The binder covers a surface of an archaeal DUF424 domain-containing protein made mostly of strands, with adjoining loops and a short stretch of helix. The binder is a nanobody, numbered sequentially along its chain, with binding loops CDR1, CDR2 and CDR3. Nothing here has been made or tested: structures and binding effects alike are predictions.

Target sequence: MICARIISSDAGSILAACDKELLGKTFSEGDISLTVDENFYGNEEVDAETFKEMLKSSGIANLVGENCVSIAIELGLVTEKTVLKIEGIPHAQILNL

Starting binder: EVQLVESGGGLVQPGGSLRLSCAASGFPIIFMKVAWFRQAPGKEREFVAESSFDSKTKYGASVVGRFTMSRDDSKNTVYLQMNSLRAEDTAVYYCAAKQPPLSSRRLDYWGQGTLVTVSS

Modelled complex:
Amino acid sequence: MICARIISSDAGSILAACDKELLGKTFSEGDISLTVDENFYGNEEVDAETFKEMLKSSGIANLVGENCVSIAIELGLVTEKTVLKIEGIPHAQILNL
Amino acid sequence: EVQLVESGGGLVQPGGSLRLSCAASGFPIIFMKVAWFRQAPGKEREFVAESSFDSKTKYGASVVGRFTMSRDDSKNTVYLQMNSLRAEDTAVYYCAAKQPPLSSRRLDYWGQGTLVTVSS
Repeated sequence: MICARIISSDAGSILAACDKELLGKTFSEGDISLTVDENFYGNEEVDAETFKEMLKSSGIANLVGENCVSIAIELGLVTEKTVLKIEGIPHAQILNL
Repeated sequence: EVQLVESGGGLVQPGGSLRLSCAASGFPIIFMKVAWFRQAPGKEREFVAESSFDSKTKYGASVVGRFTMSRDDSKNTVYLQMNSLRAEDTAVYYCAAKQPPLSSRRLDYWGQGTLVTVSS
């Protein structure tokens, strides 16, 4: 399952999404930590089709987790070169949709 | 590269007001969690205020009700409006930012600080 929300301001919006099982967890590798902050990613679940539509309609996205990132790769919005992994957990950003 | 530059500090009398600015370059501020910290001489750095992604702001107990954060995304800038200033608000004020979900000393960004002096 994927949790996803839109964070909006006057100048734009961002899609924040993560795999549900990662919410609230922290992963560390070296001096870098990755925290899946519920205040940023939210707790509202969406199905894969809804998530795909949110990705296609969003100009900017921040993604954490295998399900989120693999869908974005499948849609051609992210390449594996730009994916960062911490303890095997992928994180990707989309800044030019 | 991301840079944060604070401005707006100065000398002000007790009860007065100042507006601090934190201008970001190299990265859109809309995607960052931005916070203000302050440090008085001989004291530890103190949390002042934070602007979160869920449209919420948080304030330190010593400034709540007197300080207000805002942002202008078109200028890539956040502000700290400081009202009803007191002598104990005297400090160097720092703007700091980080991009979720990552955190490290290398990934957190800090400005050089701006001095606020509250003196009668």

Each mutant is built on and compared with the template, the best design so far. All changes are in the binder.

## Gln99 and Leu107

Problem: In CDR3, Gln99 hydrogen-bonds to target Gln93, and Leu107 grazes target Ile32. Where does Gln99Tyr + Leu107Trp stand relative to the template?

Solution: Behind it in predicted binding. The mutant has no reliable pose. Losing the glutamine's hydrogen bond or adding two bulky rings could be responsible.

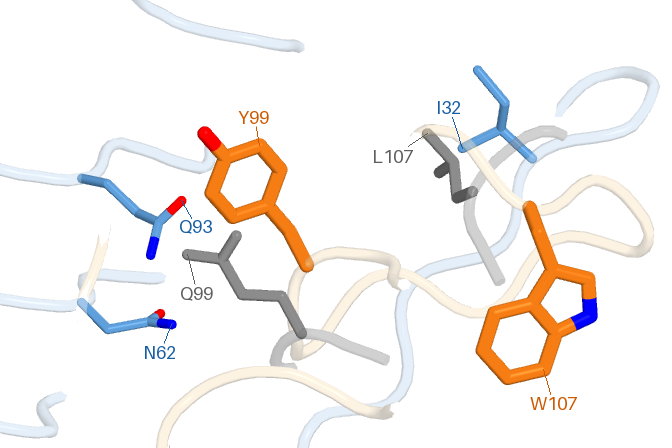
Gln99Tyr + Leu107Trp with target Ile32, Asn62 and Gln93; old side chains are gray, new ones orange and target residues blue. In every panel, a dashed line is a polar contact in that particular model; the description keeps to bonds found in a majority of the models.

## Pro100 and Leu102

Problem: In CDR3, Pro100 rests on target Phe40 and hydrogen-bonds through its backbone to target Asn62, while Leu102 nestles against target Leu34, Leu84 and His91. Might Pro100Trp + Leu102His bind more poorly?

Solution: Yes, poorer binding is expected. The mutant cannot be placed with confidence. Polar histidine may suit the leucine's greasy surroundings badly, though the tryptophan could also be at fault.

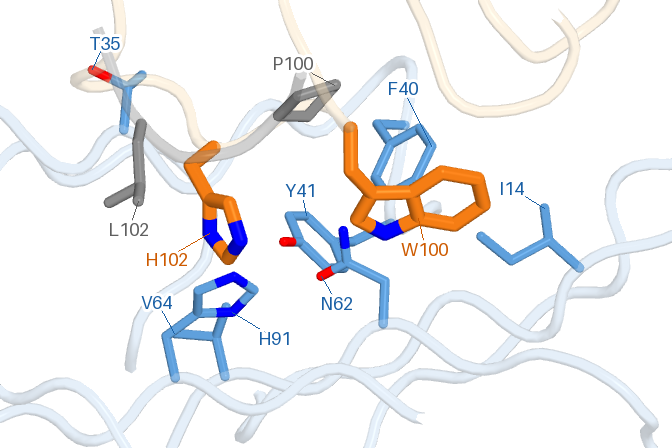
Pro100Trp + Leu102His, laid onto the template's pose, with target Phe40, Asn62 and His91.

## Phe53

Problem: Phe53 in CDR2 lies against target Phe40. How would Phe53Leu alter engagement with the target?

Solution: It weakens predicted engagement. No dependable pose emerges. Leucine is still hydrophobic, so the loss suggests that the ring's size or flat face matters.

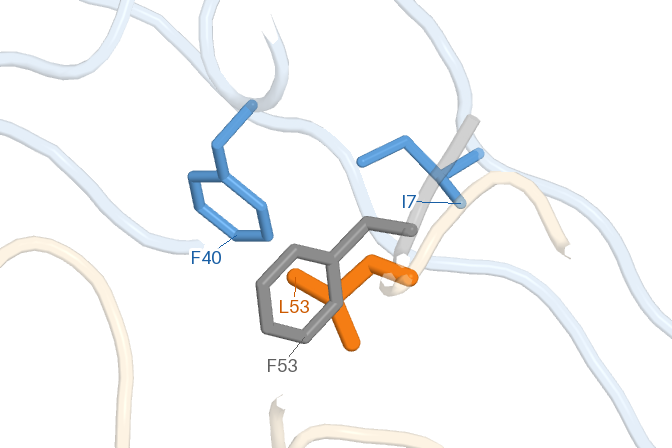
Phe53Leu, laid onto the template's pose, with target Ile7 and Phe40.

## Pro101

Problem: Pro101 in CDR3 sits among target Leu34, Tyr41, Val64 and His91, and its backbone hydrogen-bonds to that of target Thr35. Is there any binding benefit from Pro101Lys?

Solution: None; it is a predicted liability. The pose is uncertain, but a long, charged side chain probably fits poorly in this largely nonpolar niche.

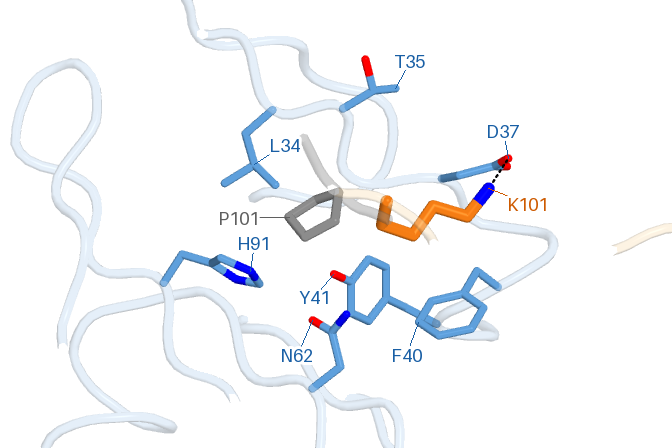
Pro101Lys with target Leu34, Thr35, Tyr41 and His91.

## Ser103

Problem: Ser103 in CDR3 forms a backbone-to-backbone hydrogen bond with target Ser33. Is binding impaired by Ser103Arg?

Solution: Yes, the prediction is impaired binding. Without a trustworthy pose the cause is unclear, though arginine's length and charge may disturb the backbone pairing.

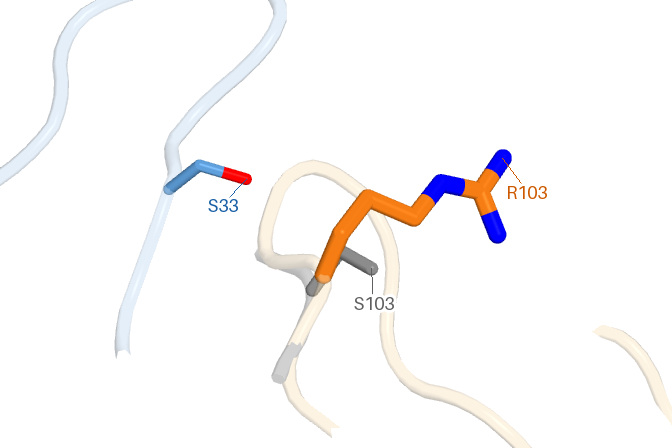
Ser103Arg with target Ser33.

## Phe53 and Pro101

Problem: Phe53 touches target Phe40, and Pro101 fills the niche by target Leu34 and Tyr41. Where does Phe53Thr + Pro101Tyr stand against the template?

Solution: It is predicted to fall behind. Its placement is unresolved. Removing the ring at 53 and crowding the niche at 101 are both plausible causes.

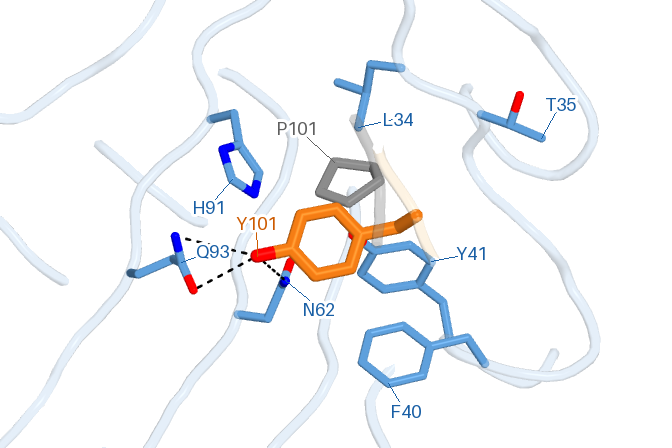
Pro101Tyr with target Leu34, Thr35, Phe40 and Tyr41.

## Pro101 again

Problem: Pro101 combines nonpolar contacts with its backbone bond to target Thr35. Might Pro101Thr bind more poorly?

Solution: No; it should bind better, according to the prediction, and becomes the template. Thr101 keeps the backbone bond, touches target Phe40 and Tyr41, and hydrogen-bonds to Tyr41, although Pro100 loses its bond to target Asn62. Threonine probably suits the niche because it is compact, unlike lysine or tyrosine, and offers a hydroxyl that proline lacks.

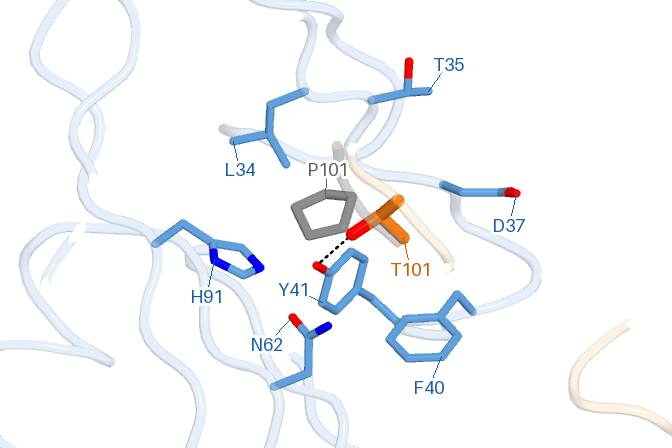
Pro101Thr with target Thr35, Phe40, Tyr41 and Asn62.

## Ile30 and Ser103

Problem: Ile30 in CDR1 brushes target Ser9 and Gly12, while Ser103 pairs with the backbone of target Ser33. How would Ile30Leu + Ser103Leu affect engagement?

Solution: It greatly weakens predicted engagement. No convincing pose is found. Replacing a polar residue at the backbone pairing is the more drastic change, but neither is tried alone.

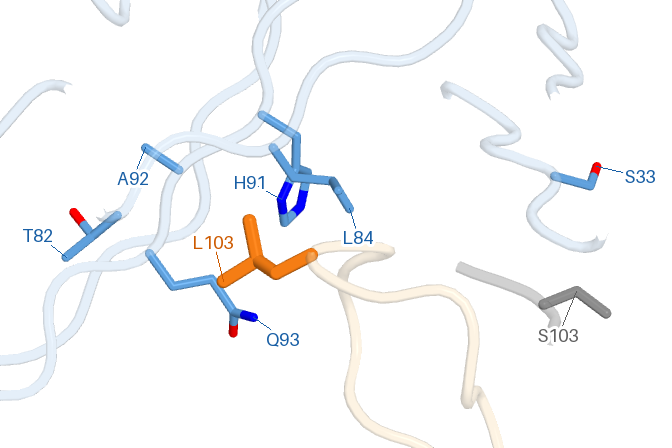
Ser103Leu, laid onto the template's pose, with target Ser33, Leu84 and His91.

## Ser104

Problem: Ser104 in CDR3 hydrogen-bonds to the backbone of target Asp31 and touches target Ile32. Does Ser104Gly bring any benefit?

Solution: No benefit and no harm are predicted, so the template stays. Gly104 only skims target Asp31, but binder Leu107 settles against target Ile32, perhaps making up the loss.

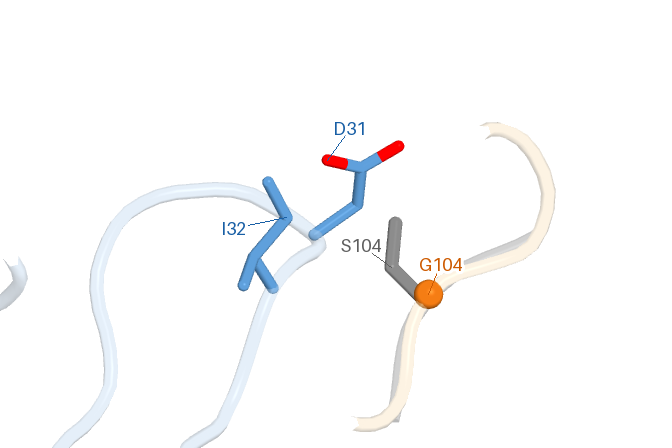
Ser104Gly with target Asp31 and Ile32.

## Phe31 and Asp54

Problem: Phe31 in CDR1 lies against target Ser13, Ile14 and Ile60; Asp54 in CDR2 has no lasting target contact. Is binding impaired by Phe31Val + Asp54Glu?

Solution: Not at all; predicted binding is enhanced, and both changes enter the template. Val31 keeps the contact with target Ile60, and binder Phe53 now reaches target Ile14. Glu54 forms a salt bridge with target Arg5 and touches target Ile7, presumably thanks to its extra methylene group. This mutant cannot separate the two contributions.

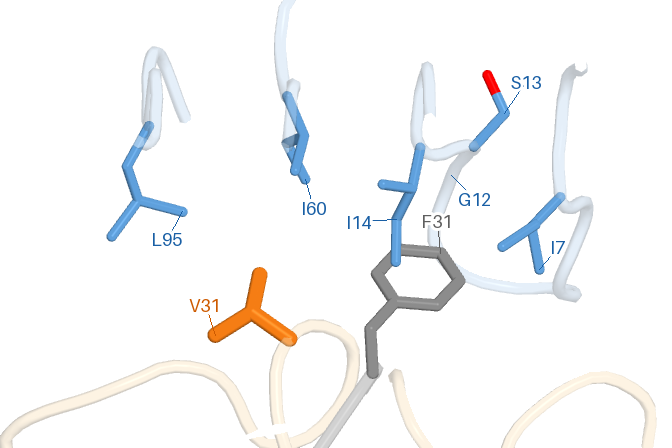
Phe31Val with target Ser13, Ile14 and Ile60.

## Pro28 and Phe53

Problem: Pro28 in CDR1 rests on target Leu95 and Leu97, and Phe53 on target Ile14 and Phe40. Where does Pro28Asn + Phe53Gly stand?

Solution: Behind the template in predicted binding. Asn28 retains only target Leu97, and Gly53 has no stable contact. Binder Ile30 gains target Ala11 and Glu54 hydrogen-bonds to the backbone of target Ser8, apparently too little to replace the lost hydrophobic contacts.

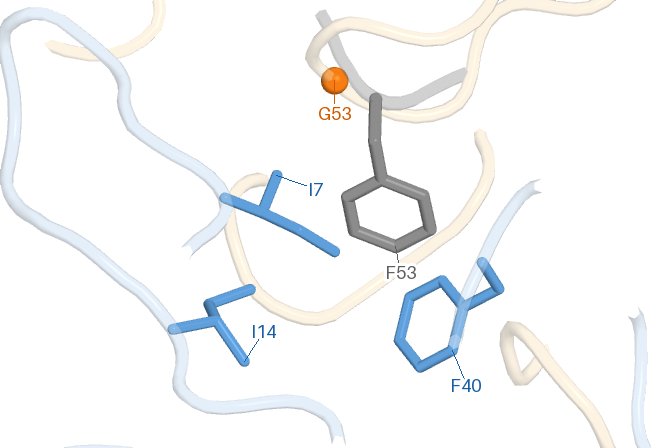
Phe53Gly with target Ile7, Ile14 and Phe40.

## Ile30

Problem: In the current template, Ile30 touches target Ile60. Might Ile30Val bind more poorly?

Solution: No; similar binding is expected, and the template is kept. Val30 meets target Ala11 and Ile14 instead, so one small nonpolar contact seems to substitute for another.

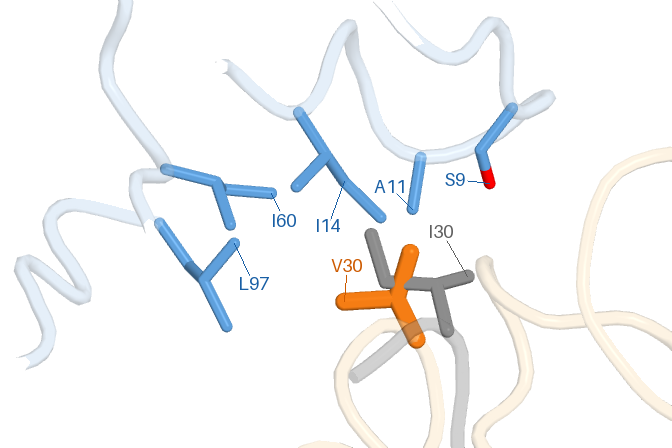
Ile30Val with target Ala11, Ile14 and Ile60.

## Ser103 again

Problem: Ser103 still holds target Ser33 through the backbone. What would Ser103Gly do to engagement?

Solution: It weakens engagement in the model. The backbone bond survives, so the contacts do not explain the loss. Glycine may leave the loop too flexible.

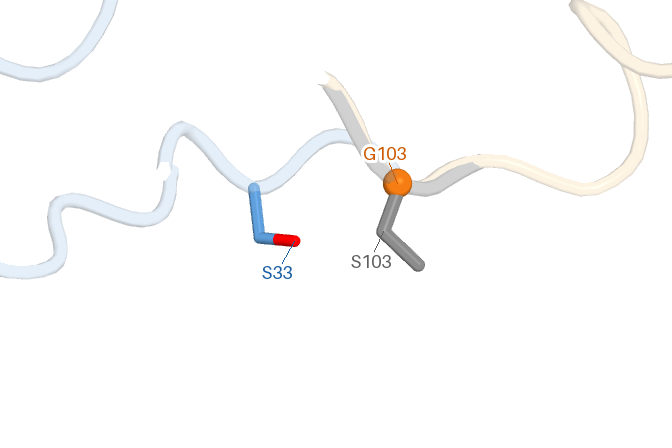
Ser103Gly with target Ser33.

## The side chain at 103

Problem: Ser103 bonds to target Ser33 without using its hydroxyl. Is anything gained from Ser103His?

Solution: Neither gain nor harm is predicted, and serine stays. His103 keeps the backbone bond and adds a hydrogen bond to target Thr35, while binder Ile30 picks up target Ala11. Given the arginine, leucine and glycine mutants, this position may prefer a polar, largely uncharged side chain over a merely small one.

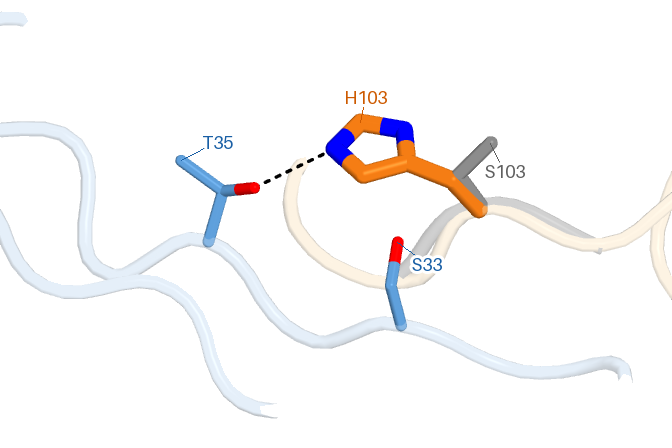
Ser103His with target Ser33 and Thr35.

## Pro100

Problem: Pro100 leans on target Phe40. Does Pro100Tyr impair binding?

Solution: No, it enhances predicted binding and joins the template. Tyr100 also lies against target Phe40. Binder Phe53 trades target Ile14 for Asn39, and Glu54 leaves target Ile7. A ring may cover Phe40 better than proline does; the earlier tryptophan mutant is no clean test of this, since it also replaced Leu102.

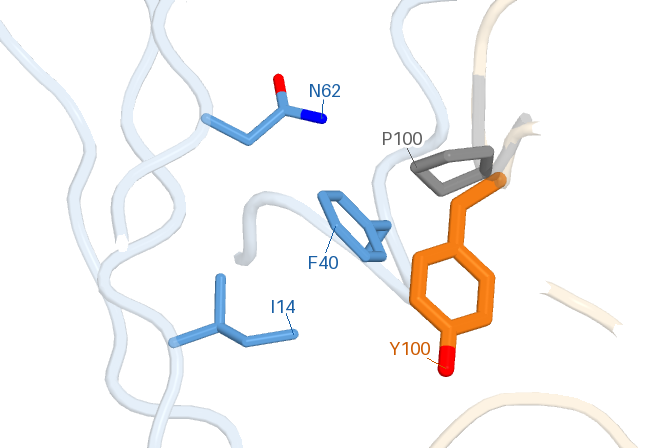
Pro100Tyr with target Ile14, Phe40 and Asn62.

## Phe53 and Tyr100

Problem: Phe53 touches target Ile7, Asn39 and Phe40, and Tyr100 shares Phe40. How does Phe53Ala + Tyr100Leu compare with the template?

Solution: It falls far behind in predicted binding. Leu100 still meets target Phe40, but Ala53 hardly reaches target Ile7, and binder Ile30 loses target Ser9. Framework Asp72 and Asp73 no longer sit near the like charge of target Asp10, yet any relief seems outweighed by losing both rings around Phe40.

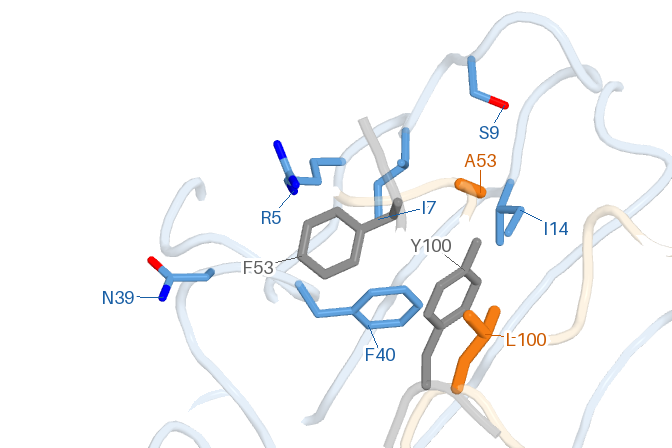
Phe53Ala + Tyr100Leu with target Ile7, Asn39 and Phe40.

## Val31

Problem: Val31 touches target Ile60. Might Val31Phe, which restores the starting residue, bind more poorly?

Solution: Yes, poorer binding is expected, so valine stays. Phe31 spreads over target Ile60, Ala61, Asn62 and Gln93. Binder Ile30 exchanges target Gly12 for Ile60, and the backbones of binder Asp73 and Ser74 hydrogen-bond to target Asp10, but Pro28 loses target Leu97. Despite its added contacts, the ring may push CDR1 out of its better position.

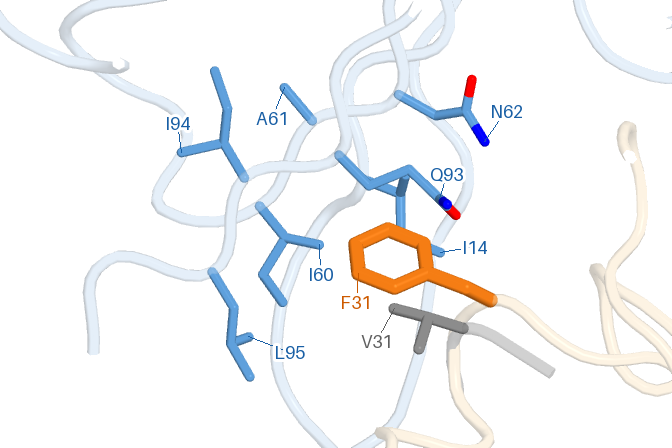
Val31Phe with target Ile60, Ala61, Asn62 and Gln93.

## What this target wants

The best design carries Phe31Val + Asp54Glu + Pro100Tyr + Pro101Thr. It is predicted to bind far better than the starting nanobody, with a confidently modelled interface.

Final binder: EVQLVESGGGLVQPGGSLRLSCAASGFPIIVMKVAWFRQAPGKEREFVAESSFESKTKYGASVVGRFTMSRDDSKNTVYLQMNSLRAEDTAVYYCAAKQYTLSSRRLDYWGQGTLVTVSS

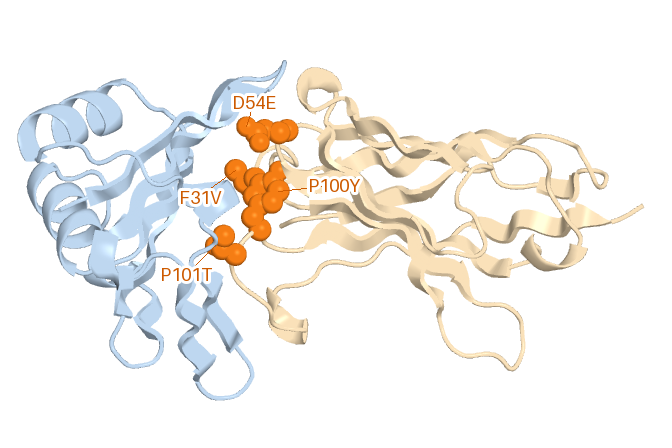
The whole final complex, with the target pale blue, the binder pale orange and side chains that differ from the start as orange spheres.

The predictions favor aromatic rings at binder positions 53 and 100, both against target Phe40. At 101 they favor compact threonine, which hydrogen-bonds to target Tyr41. Its backbone and that of position 103 pair with target Thr35 and Ser33, and serine or histidine serves at 103. Between them, Leu102 covers target Leu34, Leu84 and His91, although its importance is never tested alone.

In CDR1 they favor modest nonpolar residues: valine at 31 against target Ile60, isoleucine or valine at 30, and the retained Pro28 beside target Leu95 and Leu97. Polar links complete the modelled interface: binder Glu54 to target Arg5, Gln99 to target Gln93, and Arg106 to target Asp31. Position 104 tolerates glycine.

The predictions argue against shrinking Phe53, placing lysine at 101, using arginine or glycine at 103, or returning phenylalanine to 31. Binder Asp72 and Asp73 remain close to target Asp10, a possible repulsion that no mutant tests directly.